Designing a minibinder against a Prochlorococcus thioesterase

The target is a predicted thioesterase from Prochlorococcus, possibly a single domain of it. The site centres on a target strand, with nearby helix residues and a stretch toward the C-terminus. Every structure and every effect on binding here is computed, not measured.

Target sequence: MVFKGEQLKPWVLKKIVLPQHTDHAGVMWHGSYFNWLEEGRINALSKVGLSYAELSKQGLEIPVFHLQIKYISPLYHGDEVLMESRVLTKKGIRWPWKTIFLKDQNQLSAEANIELVLVKRDQKGIRLLRNYPQKIEVAFSNLQKGSS

Starting binder, 65 residues: EKDKYYRARLEPVPESDFKVKRDADGTITLSFDAEEALKDPSKGIKVFQVFKGGRLYLMILEEER

Folding the sequences together gives this model.
Amino acid sequence: MVFKGEQLKPWVLKKIVLPQHTDHAGVMWHGSYFNWLEEGRINALSKVGLSYAELSKQGLEIPVFHLQIKYISPLYHGDEVLMESRVLTKKGIRWPWKTIFLKDQNQLSAEANIELVLVKRDQKGIRLLRNYPQKIEVAFSNLQKGSS
Amino acid sequence: EKDKYYRARLEPVPESDFKVKRDADGTITLSFDAEEALKDPSKGIKVFQVFKGGRLYLMILEEER
């Protein structure tokens, strides 16, 4: 069974913009978006059985290969943001992930498209994995199905 | 293809390394893509990670020798 991106129930994360997320003008700065995007991935992965902590102990990391963020309207201190994330069909070794940022649950404020890859660190160095371990393949397949 | 071993080093990503585009409607697009390195392995492969405080670091995968 394959769900299409816009038809899948997304992985959700609710956030509130705090002073620590903003610049001196109270506008959310780009680093906060990166941090929230990572939180969204960590949250979704844990729900399909992959703890970042356990991956790290095995020398596995999931770095970002491609990043595109469209900032459509600014976010300010106090704004309530709903992040909706969907994991799309694998593109070679890249796993596409799309997140939208909804202010007040319905106003599109930003859109992020990222592509993840998998690396493994061991005594010989770092490998860019072209064949994912079975646990990770299963977890990513479950992510594609959306939140149940 | 075979798994190739690399040495990695981490560098903070300066904002100047991102492409920034301002669309006619005022939308700002920030982007980064390491695909160039995959097409030419001699240039190294650049990926990035988010660290505490929203900082990005480049992980530069370099061939030994």

At the start, binder Ile28, Leu30, Phe32 and Ala34 form backbone hydrogen bonds with target Tyr71, Ile69, Leu67 and Phe65, while the binder's N-terminus meets the target between Asp122 and Arg130. Each design is made from the best one so far, the incumbent.

The replacement L56P leaves predicted binding about the same. Leucine and proline both rest against target Phe34 from the binder's fifth strand. The starting design remains the incumbent.

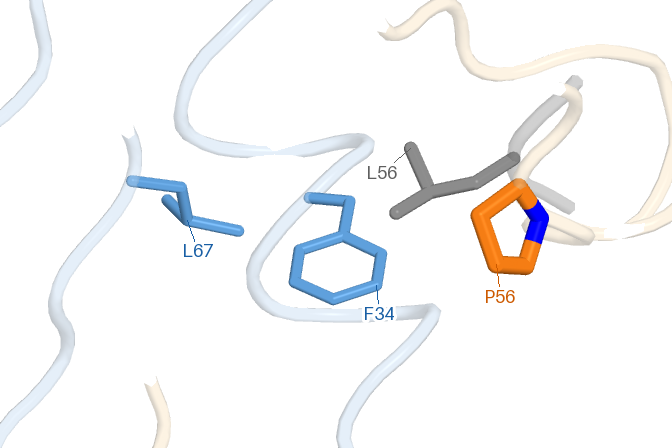
L56P beside target Phe34 and Leu67, with the old side chain gray, the new one orange and target residues blue. In every panel, a dashed line is a polar contact in that particular model; only those that persist from model to model count as bonds in the text.

F51M comes out level in the prediction and is not kept. Phe51, in the binder's fourth strand, has no consistent target contact, and methionine only grazes target Glu38.

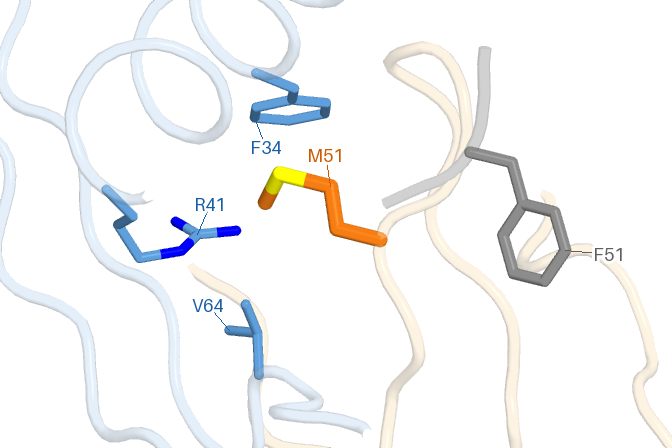
F51M with target Phe34, Arg41 and Val64, the old binder overlaid on the new pose.

For S31T, the predicted effect is neutral. Serine in the binder's third strand lies against target Gln68, whereas threonine just brushes His66, Leu67 and Gln68. Binder Glu15 also loses contact with target His30. Serine stays.

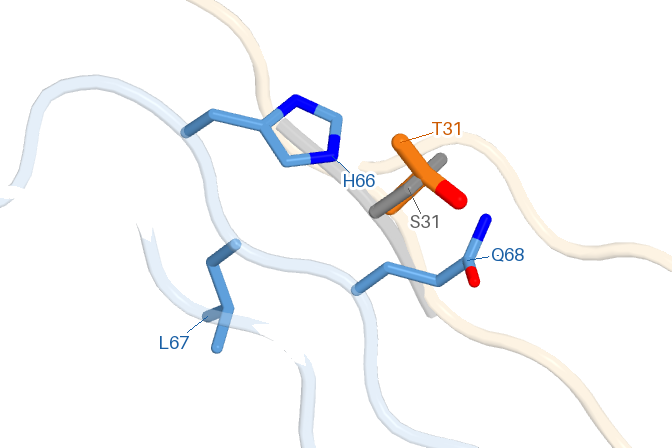
S31T with target His66, Leu67 and Gln68.

Together, Y5F, F32Q and L38F are expected to hurt and are dropped. They remove the hydroxyl of binder Tyr5, a residue that hydrogen-bonds to target Asp122 and Arg127, put a polar side chain in the pairing strand, and enlarge the helix residue against target Phe65. The model cannot place this binder reliably, so the cause is unresolved.

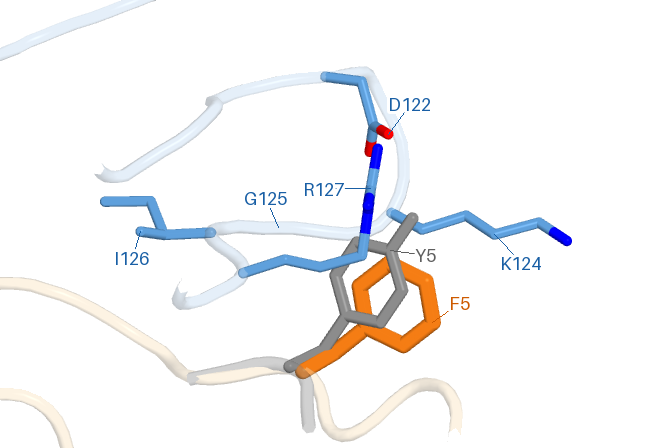
Y5F with target Asp122, Lys124, Gly125, Ile126 and Arg127.

A design with E1A, A34F and F51L comes out behind in the prediction and is set aside. Alanine cannot keep binder Glu1's salt bridge to target Arg130, and phenylalanine adds bulk where binder Ala34 meets target Phe65. Either could matter, as could F51L, but the new pose is too uncertain to tell.

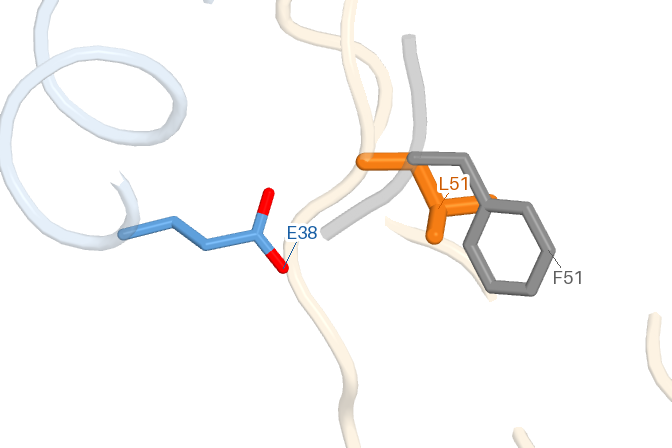
F51L with target Glu38.

With K46H, Q49L and M59Y, the design is more likely to bind, by the model, and becomes the incumbent. The old residues made little or no target contact. Now binder His46 lies against target Leu128, Leu49 forms a backbone hydrogen bond with target Val64 and touches Val64 and Leu67, and Tyr59 hydrogen-bonds to target Glu61 and rests on Pro63. Covering this largely nonpolar patch may outweigh the hydrogen bonds lost by binder Tyr5 and Glu15, though no single replacement can be credited.

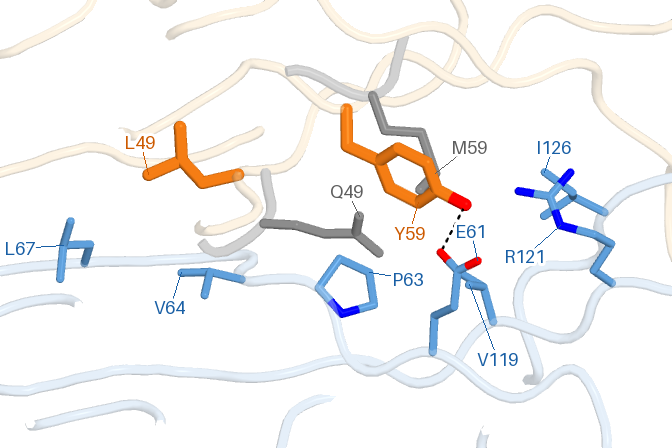
Q49L and M59Y near target Glu61, Pro63, Val64 and Leu67, the old binder overlaid on the new pose.

I28V, V50K and L56P are jointly expected to help, and all are carried forward. Binder Val28 keeps the backbone bond to target Tyr71, while Pro56 leaves target Phe34. Binder Lys50 touches target Pro63 as valine did and adds a salt bridge to Glu61. That charge pair is a plausible reason, but it is not tested alone.

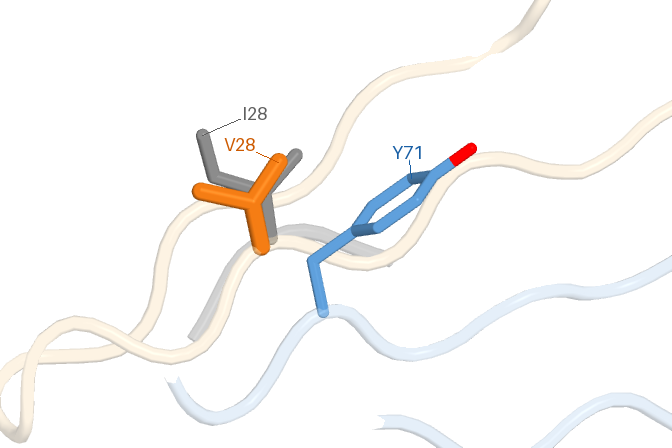
I28V with target Tyr71.

The predicted effect of D3Q, Y5L and A8F is strongly negative, so the incumbent stands. Binder Tyr5 lay across target Lys124, Gly125 and Arg127, while Asp3 and Ala8 lightly touched target Arg127 and Ile126. None of the new residues holds a contact, which suggests that the N-terminal segment has loosened. Binder Tyr59 also slips off target Pro63.

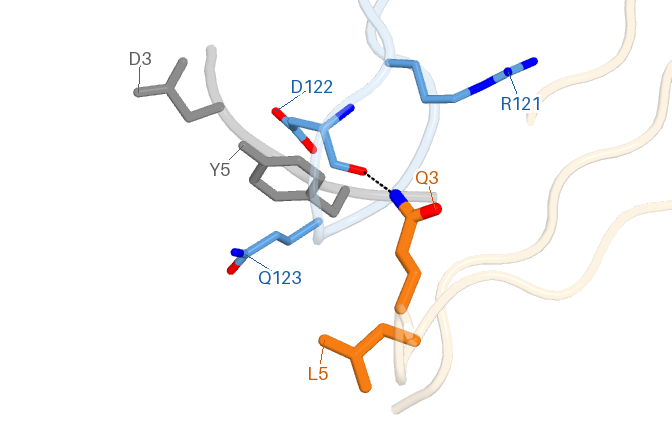
Y5L and D3Q with target Arg121, Asp122 and Gln123, the old binder overlaid on the new pose.

S31I with E36T comes out ahead in the prediction and gives a new incumbent. Binder Ile31 only skims target His66, Leu67 and Gln68, but Thr36 in the binder's helix reaches target Phe65, where glutamate had no stable contact. Binder Asp3 and Leu38 also settle against target Arg127 and Leu128, respectively. The gain may come from these scattered adjustments.

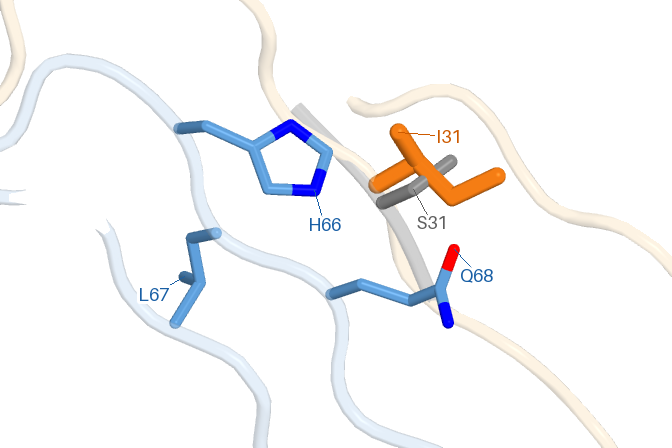
S31I with target His66, Leu67 and Gln68.

V13A has a positive predicted effect and is kept. Neither side chain contacts the target from this binder loop. Elsewhere, binder Ile31 and Glu35 gain packing with target Gln68 and Phe65, while binder Thr36, Leu38 and Leu49 lose some. These exchanges do not clearly explain the result.

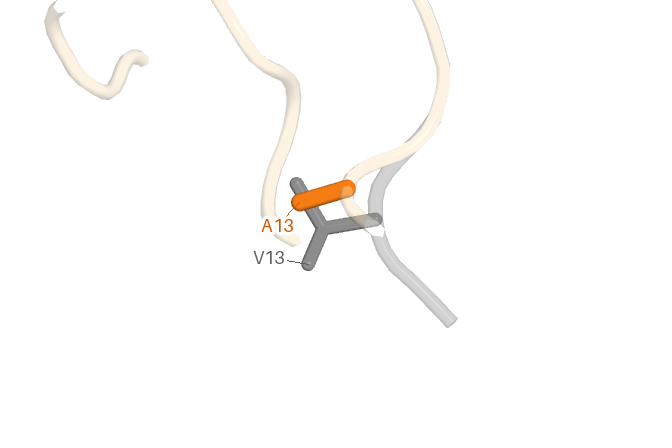
V13A, with no target residue near enough to draw.

By the model, T27S makes no real difference, and threonine is retained. Serine in the binder's third strand preserves the contact with target Ile72 and also meets Lys70, so threonine's methyl group seems dispensable.

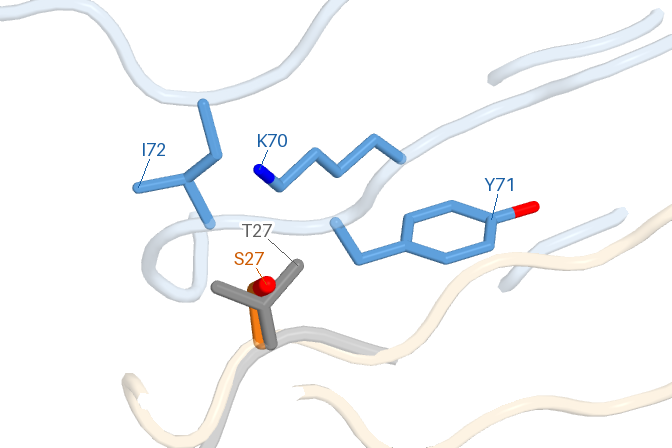
T27S with target Lys70, Tyr71 and Ile72.

K50G and Y59W make the design less likely to bind, by the model, and are not adopted. Glycine gives up the salt bridge to target Glu61 and the contact with Pro63. Tryptophan spreads over target Glu61, Pro63, Val119 and Ile126 but lacks tyrosine's hydrogen bond to Glu61. Wider packing apparently does not make up for that carboxylate's lost partners, although glycine could also weaken the binder's strand.

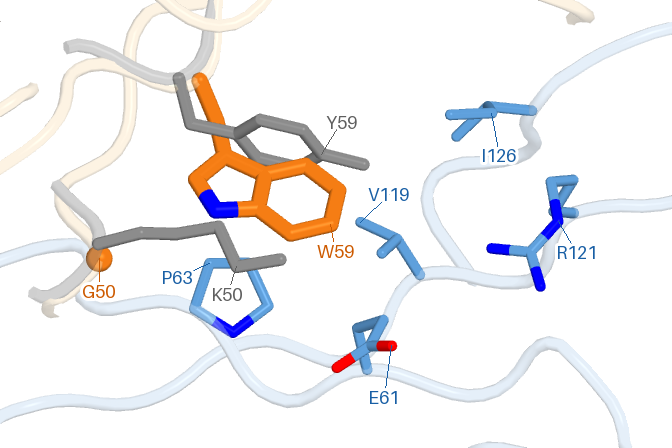
Y59W and K50G with target Glu61, Pro63, Val119, Arg121 and Ile126.

F48G is expected neither to help nor to hurt, and the incumbent is unchanged. Binder Phe48 sits among target Pro63, Phe65, Val117 and Leu128, whereas glycine makes only faint contacts. Other shifts may compensate, including a new salt bridge from binder Asp33 to target Arg94 and binder Val47 taking over from His46 against target Leu128.

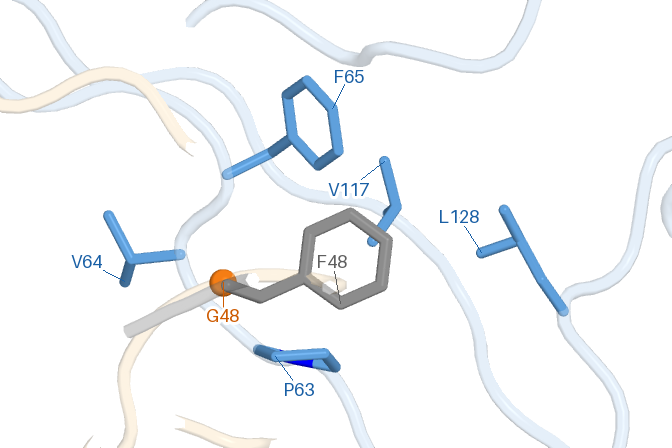
F48G with target Pro63, Val64, Phe65, Val117 and Leu128.

Combining Y5I and Y6F gives a near tie in the prediction, so neither is kept. Binder Ile5 still touches target Gly125 and Arg127, and Phe6 keeps the backbone bond to target Ile126 while leaning on that residue. Neither tyrosine appears essential while this segment stays in place.

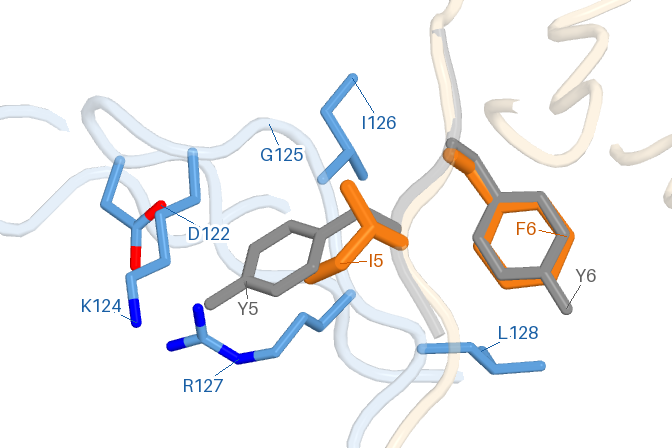
Y5I and Y6F near target Lys124, Gly125, Ile126 and Arg127.

I45D is expected to help and joins the incumbent. Neither residue has a lasting target contact from this position in the binder's fourth strand, and binder Lys50 loses its packing with target Pro63. The contacts leave the gain unexplained.

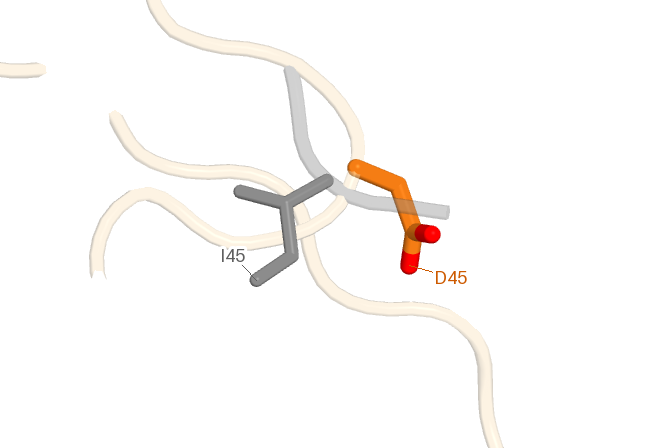
I45D, with no target residue close enough to show.

F32L comes out far behind in the prediction and is discarded. Binder Phe32 lies against target Phe65 and makes hydrogen bonds involving the backbone with His66 and Leu67. Leucine keeps the bond to Leu67 but packs against target Phe34 and Leu67 instead. Binder Asp33, Ala34 and Phe48 lose contacts with target His66, Phe65 and Val64, respectively, suggesting that the ring holds this region in position.

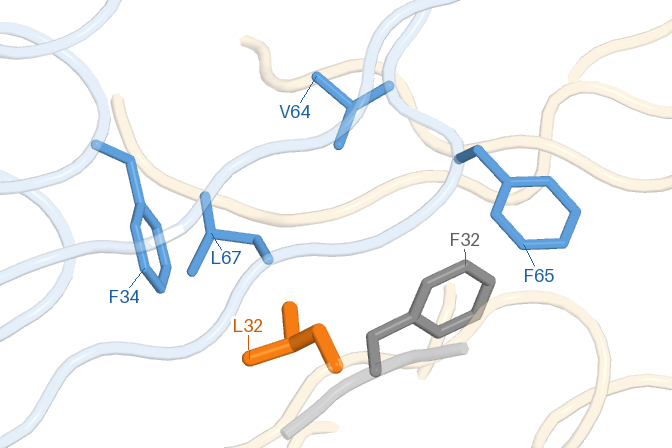
F32L with target Phe34, Val64, Phe65 and Leu67.

The best design overall carries V13A, I28V, S31I, E36T, I45D, K46H, Q49L, V50K, L56P and M59Y. It comes out far ahead of the start in the prediction, and its interface is modelled with confidence.

Final binder: EKDKYYRARLEPAPESDFKVKRDADGTVTLIFDAETALKDPSKGDHVFLKFKGGRPYLYILEEER

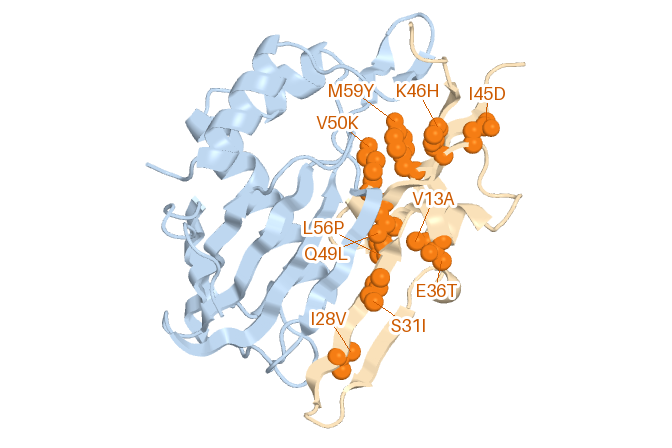
The final complex, with the target pale blue, the binder pale orange and side chains that differ from the start as orange spheres.

The predictions favor a binder whose residues 28 to 34 pair by backbone with target Phe65 to Tyr71, supported by backbone bonds from binder position 49 to target Val64 and from position 6 to target Ile126. The clearest side-chain preference at the interface is phenylalanine at binder position 32. Binder His46 and Leu49 against nonpolar target residues, Lys50 and Tyr59 as polar partners for target Glu61, and Ile31 with Thr36 are favored too, though only tested in groups. Away from the contacts, alanine at binder position 13 and aspartate at 45 are each expected to help, while positions 27 and 48 tolerate smaller residues.

The predictions argue most strongly against leucine at binder position 32 and against N-terminal changes that give up the contacts around target Arg127. They also disfavor combinations that strip target Glu61 of its polar partners, or that include glutamine at binder position 32 or phenylalanine at 34.